# Minibinder design against an actin-like ATPase

The target is an actin-like ATPase involved in cell morphogenesis, from Aquamicrobium lusatiense, or possibly one domain of it.

Target sequence: MMGSIVLFPPARNLRRVRAVAIEALDLDGHRSSRFIRQACRTLFLELTVAFGLPPRIARIEVQAFQDAVQAEMIRQTYCIHETGGSA

Starting binder: SEEKARLRRVAEALIREVKEALREEGVPLSDEILEEIRDKFIDLLDDYVENGLSPPEVIRRFRELLESVMKSDGKGDPSAVVEVLQEFLGA

The two are predicted to dock like this:
């Protein structure tokens, strides 16, 4: 393991994953996809430039983050928010 | 906003790496020039995020930025500094 320097996998940063998923769900389909891509580009820059991850590793982490966002979007679509389930 | 704060942090991290790389080359830049580079780099990062620039295009624009602000030294070759960003982006 690369010295276990990065201890905080972005895909497990649930606050960030949920924030992106909630915003993506509030947009129409094309703008939703664009928003997710923009969030992933920001994350890639953070991992490589700010945290010093090799680009190859950063791309793997970004892909995992994107998958987590999409999984969270599915979860929220089928699971009404505890406070927002007024229907 | 969150995005701005994240991009500012990225820009600050890059500037620290640029400053270190230039110090190792024996060609340090003044804090005033480094701050100008940081501000313009934030704009470049914003374009990358919004428009999906390829890594080579980001590198090309960064080189142009450095050339535009490096003028006081007679050693206005940004190549060593550009290589820092190339390593980060995997370009």
């Amino acid at each position: 393991m690369m010295g276990s320097i990065v201890l905080f996998p972005p895909a497990r940063n649930l606050r960030r994953v949920r924030a992106v998923a909630i915003e993506a769900l509030d947009l129409d389909g094309h703008r939703s996809s664009r928003f997710i891509r923009q969030a992933c580009r920001t994350l890639f820059l953070e991992l490589t430039v700010a945290f010093g991850l090799p680009p190859r590793i950063a791309r793997i982490e970004v892909q995992a983050f994107q998958d987590a966002v999409q999984a969270e979007m599915i979860r929220q679509t089928y699971c009404i928010h505890e406070t927002g389930g007024s229907a | 906003s969150e995005e701005k704060a994240r991009l500012r942090r990225v820009a600050e991290a890059l500037i620290r790496e640029v400053k270190e790389a230039l110090r190792e080359e024996g060609v340090p830049l003044s804090d005033e020039i480094l701050e100008e580079i940081r501000d313009k780099f934030i704009d470049l990062l914003d374009d990358y995020v919004e428009n999906g620039l390829s890594p080579p295009e980001v590198i090309r624009r960064f080189r142009e930025l450095l050339e535009s602000v490096m003028k006081s030294d007679g050693k206005g070759d940004p190549s060593a500094v550009v290589e820092v960003l190339q390593e980060f982006l995997g370009a």

All structures and binding changes here are computed predictions, not laboratory measurements.

## 1. Arg6 to Gln

With Arg6 swapped to Gln, the binder is expected to bind far less tightly. In the binder's first helix, Arg6 lies against target Arg16, Thr42 and Glu46. Gln removes a positive charge near Arg16, yet the variant cannot be placed reliably on the target. Arginine's reach and its attraction to Glu46 may outweigh that repulsion. The starting design remains the current lead.

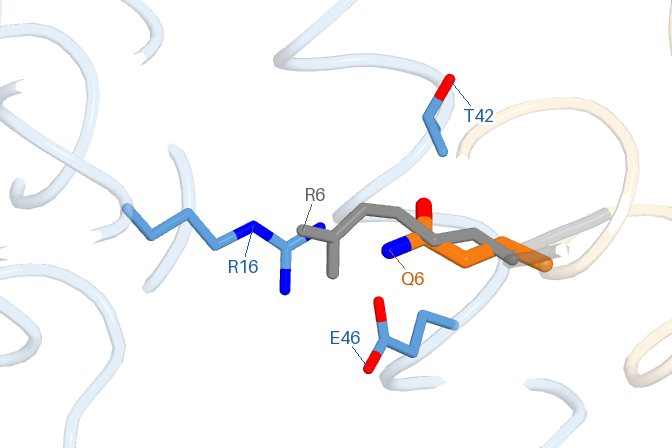
Arg6 to Gln beside target Arg16, Thr42 and Glu46, with the old side chain gray, the new one orange and target residues blue. Here and below, any dashes link polar atoms that lie close in one sampled model; only those that persist from model to model count as bonds in the text.

## 2. Leu45 to Tyr

The predicted affinity of the Leu45 to Tyr variant is far lower than the current lead's. This second-helix leucine meets the target's own Leu45 in a nonpolar contact. With Tyr, no dependable binding arrangement emerges, perhaps because the larger ring and its hydroxyl do not fit. Leu stays.

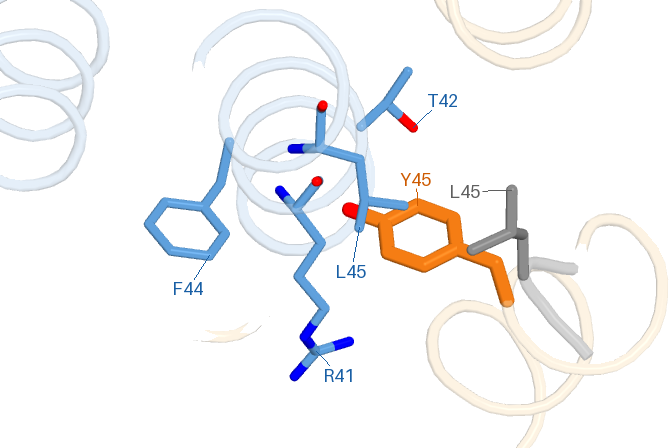
Leu45 to Tyr, laid onto the earlier design's pose, with target Arg41, Thr42, Phe44 and Leu45.

## 3. Asp46 to Glu

Introduced into the current lead, Asp46 to Glu produces a large predicted gain in binding. Neither side chain at this second-helix position touches the target consistently, so contacts do not explain the gain. Glu keeps the charge and generally suits helices better than Asp, which might steady this part of the binder. The variant becomes the current lead.

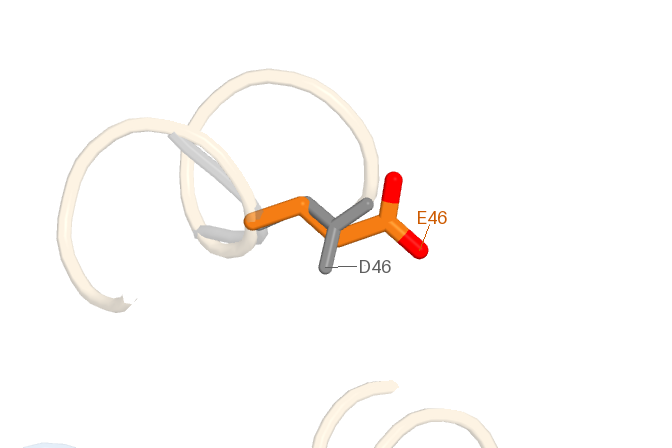
Asp46 to Glu, with no target residue close enough to draw.

## 4. Leu7 to Phe

With Leu7 swapped to Phe, modelled binding appears greatly diminished. Leu7, in the first helix, only grazes target Thr42 and Leu45. The Phe variant has no well-defined position on the target, suggesting that this version of the binder accommodates the ring poorly. The swap is not kept.

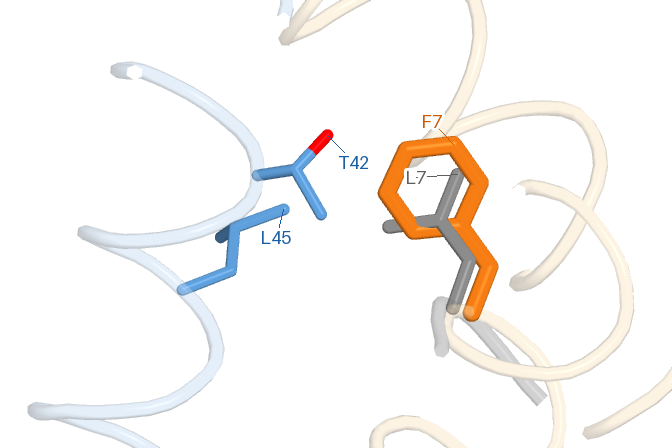
Leu7 to Phe, laid onto the earlier design's pose, with target Thr42 and Leu45.

## 5. Leu66 to Ala

The Leu66 to Ala variant is predicted to bind far less strongly than the current lead. This third-helix position makes no lasting target contact with either residue, yet the binder now docks differently. Trimming the leucine may remove internal packing that holds the binding helices in place. Leu66 is retained.

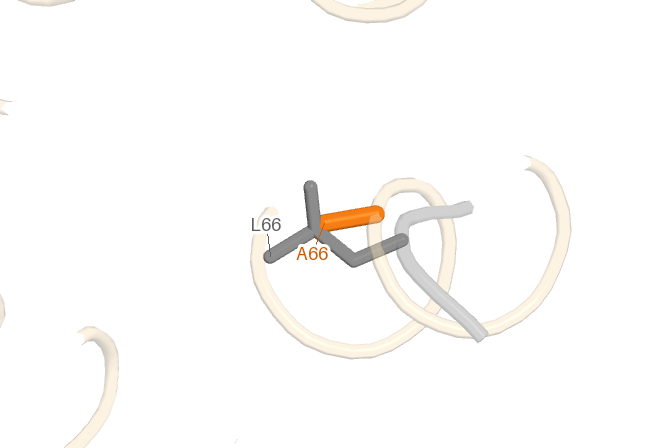
Leu66 to Ala, with the old binder laid onto the new pose and no target residue close enough to draw.

## 6. Ala21 to Glu

With Ala21 swapped to Glu, the binder is expected to bind much less tightly. Ala21 sits in the first helix without a regular partner on the target, and the variant's placement becomes uncertain. No lost contact at this position accounts for that, though a larger, charged side chain could disturb the binder's own packing. The current lead stands.

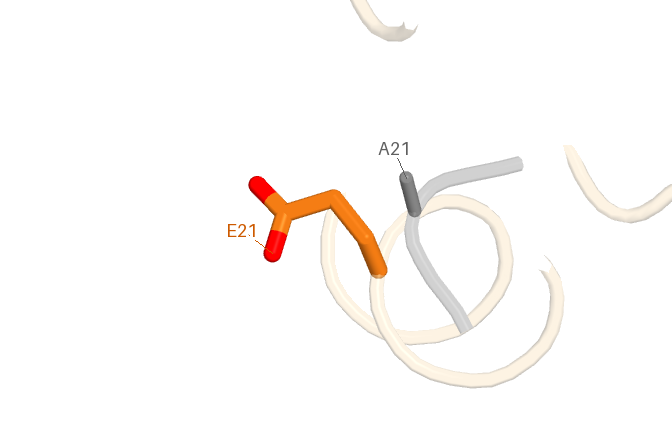
Ala21 to Glu, laid onto the earlier design's pose, with no target residue close enough to draw.

## 7. Arg6 to Ser

Compared with the current lead, the Arg6 to Ser variant has far lower computed affinity. In the lead, Arg6 rests against target Arg16, Thr42 and Glu46, and now also forms a salt bridge with Glu46. Ser has neither the length nor the charge for this and, like Gln, yields no reliable complex. Both results suggest that a long, positive side chain matters here, so Arg6 stays.

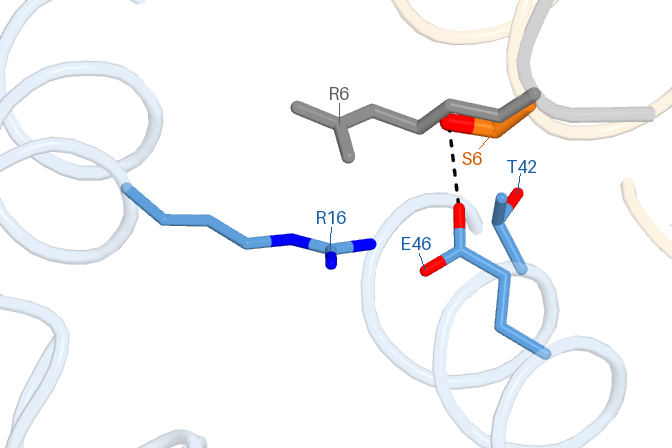
Arg6 to Ser, with target Arg16, Thr42 and Glu46.

## 8. Leu7 to Ala

Introduced into the current lead, Leu7 to Ala produces a large predicted loss in binding. Ala still brushes target Thr42 but no longer reaches target Leu45. The binder shifts, separating its Arg6 from target Thr42 and Glu46, and its Val10 from target Val49. Position 7 may therefore need some bulk to seat its neighbours. The swap is dropped.

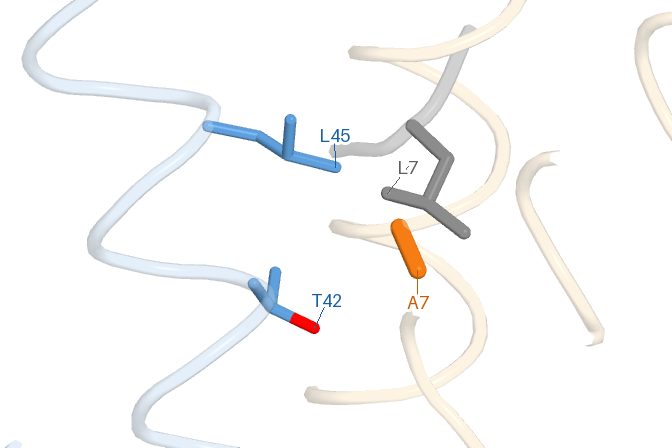
Leu7 to Ala, with target Thr42 and Leu45.

## 9. Ala13 to Leu

In the presence of Ala13 to Leu, predicted binding is enhanced. This first-helix position keeps its contact with target Ala50, now through a larger nonpolar side chain.

Elsewhere, binder Glu3 gains a salt bridge with target Arg16 and a contact with Ala39, while binder Leu14 reaches target Val49. Binder Arg6 loses target Thr42, and the two Leu45 residues part. The first helix seems to settle more favorably overall, and the variant becomes the current lead.

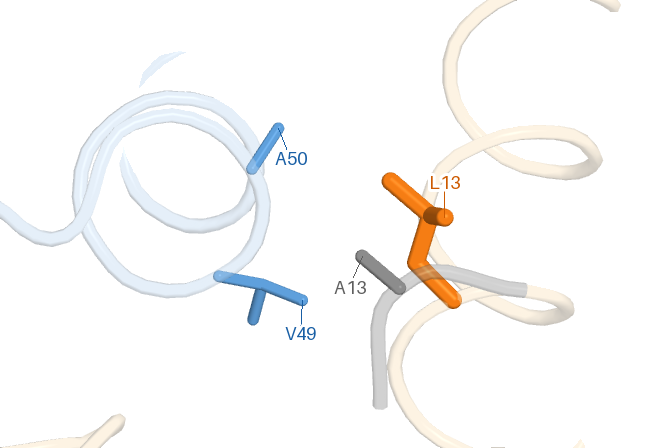
Ala13 to Leu, with target Val49 and Ala50.

## 10. Leu7 to Phe

On the lead containing Leu13, the Leu7 to Phe variant is predicted to bind far less strongly. Leu7 still makes only glancing contact with target Thr42 and Leu45, and Phe again leaves the complex poorly defined. Leu13 evidently does not suffice to accommodate the ring. The current lead is unchanged.

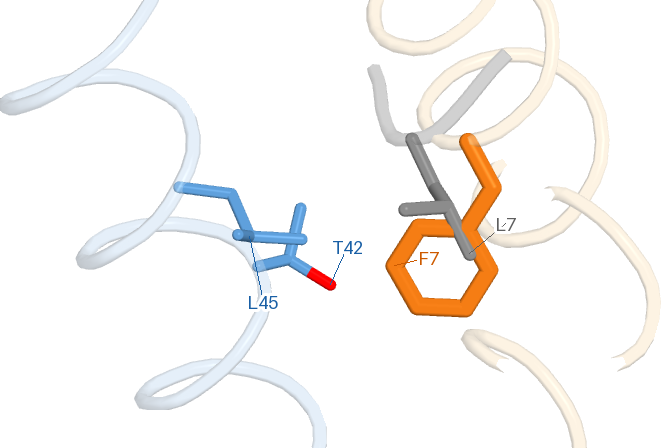
Leu7 to Phe, laid onto the earlier design's pose, with target Thr42 and Leu45.

## 11. Val81 to Met

With Val81 swapped to Met, the binder is expected to bind far less tightly. Neither residue at this fourth-helix position engages the target steadily, so the contacts offer no explanation. The longer Met might disturb the helix that presents binder Phe88 to target Thr48 and Val49. Val81 is kept.

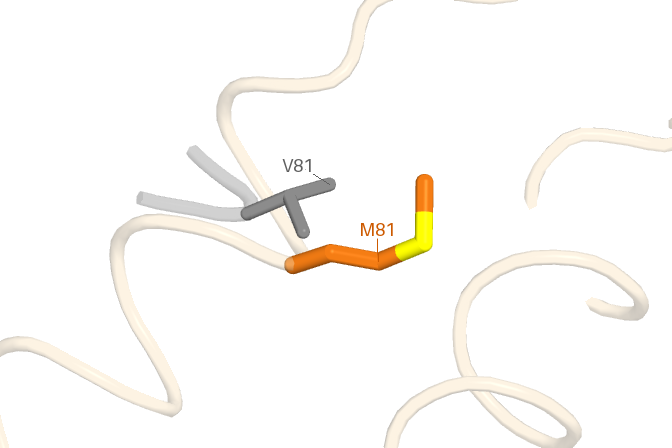
Val81 to Met, with no target residue close enough to draw.

## 12. Tyr48 to Lys

The modelled affinity of the Tyr48 to Lys variant is much lower than the current lead's. From the second helix, Tyr48 lies against target Arg41 and Leu45. Lys gives up the broad aromatic surface and would bring a positive charge near Arg41. Either could explain why the variant finds no convincing fit. Tyr48 stays.

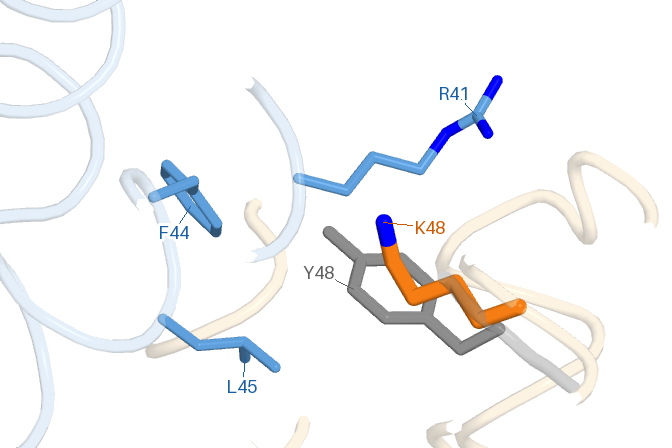
Tyr48 to Lys, laid onto the earlier design's pose, with target Arg41, Phe44 and Leu45.

## 13. Lys4 to Pro

Introduced into the current lead, Lys4 to Pro produces a large computed loss in binding. Lys4 has no persistent target contact, but it lies between binder Glu3 and Arg6, which both touch the target. Proline restricts the backbone and may distort the start of this helix, leaving the binder without a clear docking position. The swap is discarded.

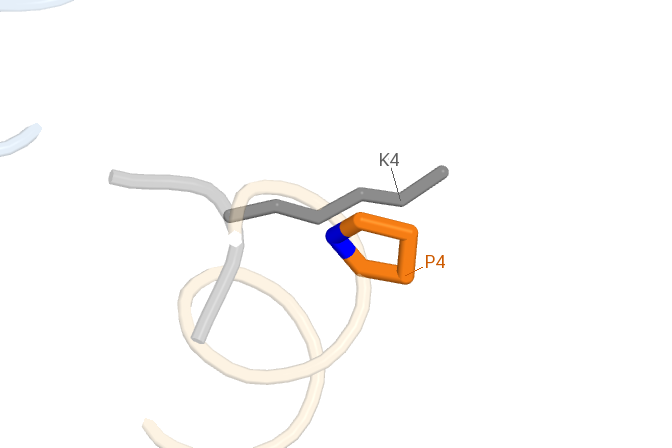
Lys4 to Pro, laid onto the earlier design's pose, with no target residue close enough to draw.

## 14. Glu17 to Lys

With Glu17 swapped to Lys, modelled binding appears enhanced. Glu17, in the first helix, has no stable target contact, whereas Lys lies against target Val49, presumably through its hydrocarbon stem. Binder Leu13 now reaches Val49 too. Fuller coverage of this nonpolar residue may explain the gain, although the charge reversal could also contribute. This variant is the new current lead.

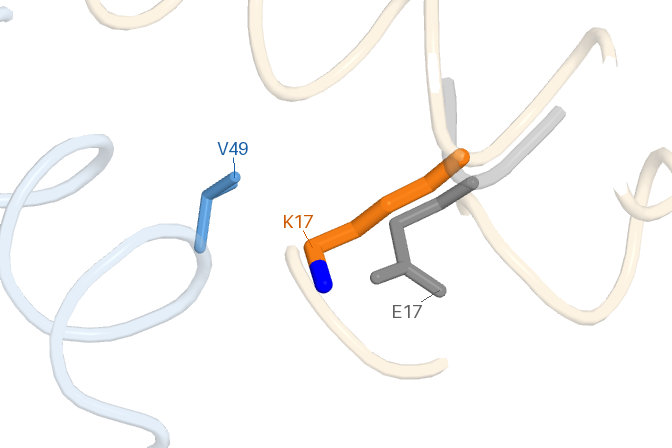
Glu17 to Lys, with target Val49.

## 15. Leu13 to Phe

The Leu13 to Phe variant is predicted to bind far less strongly than the current lead. Phe keeps the leucine's contacts with target Val49 and Ala50, but binder Lys17 loses Val49. The ring may crowd its neighbour one helical turn away. Together with the earlier Ala result, this points to a medium-sized side chain, and Leu13 is retained.

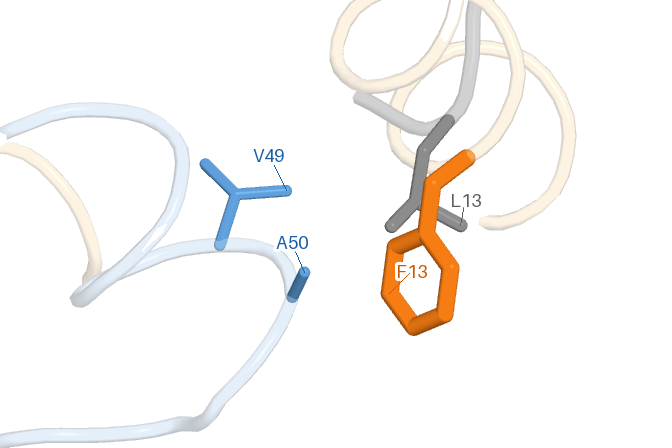
Leu13 to Phe, with target Val49 and Ala50.

## 16. Leu14 to Glu

With Leu14 swapped to Glu, the binder is expected to bind much less tightly. Leu14 is one of the first-helix residues surrounding target Val49. A carboxylate there would probably lose water without finding a compensating partner, and no trustworthy complex is obtained. Leu14 stays.

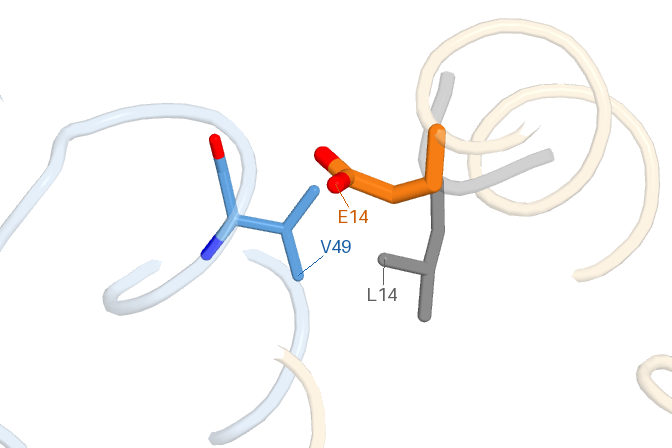
Leu14 to Glu, laid onto the earlier design's pose, with target Val49.

## 17. Leu7 to Phe

On the lead containing Lys17, the Leu7 to Phe variant has higher predicted affinity. Phe only skims target Thr42 and loses the leucine's light contact with target Leu45, while binder Glu50 gains packing against target Gln38. These small changes do not fully explain the gain.

Lys17 is the only sequence difference from the previous attempt at this swap. It may secure the first helix enough for the ring to be accommodated. Phe7 is carried forward.

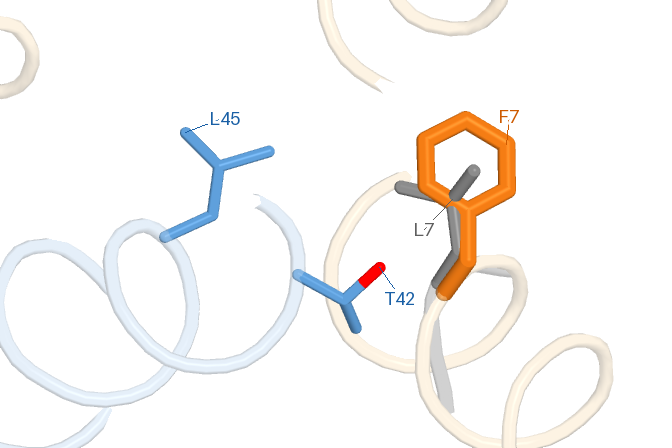
Leu7 to Phe, with target Thr42 and Leu45.

## The best design

The best design combines Leu7 to Phe, Ala13 to Leu, Glu17 to Lys and Asp46 to Glu. It is predicted to bind far more strongly than the starting design, with a confidently modelled interface.

Final binder: SEEKARFRRVAELLIRKVKEALREEGVPLSDEILEEIRDKFIDLLEDYVENGLSPPEVIRRFRELLESVMKSDGKGDPSAVVEVLQEFLGA

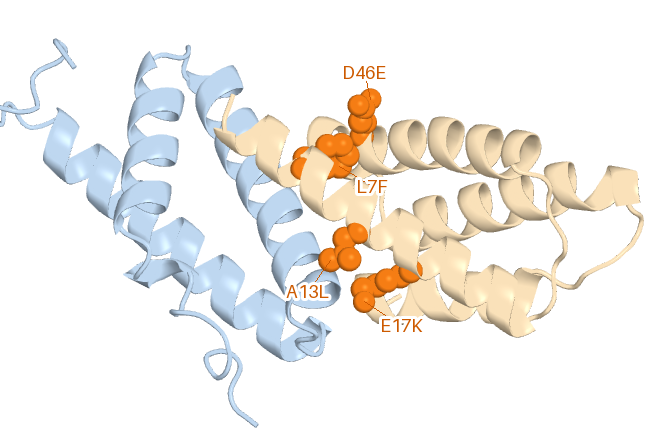
The whole final complex, with the target pale blue, the binder pale orange and side chains that differ from the start as orange spheres.

## What this target wants from a binder

The predictions favor nonpolar coverage of the target's helical surface around Leu45, Val49 and Ala50. Binder Val10, Leu13, Leu14, the stem of Lys17 and Phe88 all meet target Val49, and Phe88 also makes a backbone hydrogen bond with target Thr48. Leu suits position 13 better than Ala or Phe.

Beside this patch, the favored design pairs charges: binder Glu3 with target Arg16, and binder Arg6 with target Glu46. On the second helix, aromatic Tyr48 covers target Arg41 and Leu45, while binder Val49 and Glu50 make backbone hydrogen bonds with target Arg41 and Gln38, respectively.

Residues with little or no target contact matter too. The predictions favor Glu over Asp at binder position 46 and a bulky residue at 7, with Phe helping only once Lys17 is present. They disfavor Gln or Ser at 6, Glu at 14, Tyr at 45 and Lys at 48, as well as swaps that may disturb the binder's fold: Pro at 4, Glu at 21, Ala at 66 and Met at 81.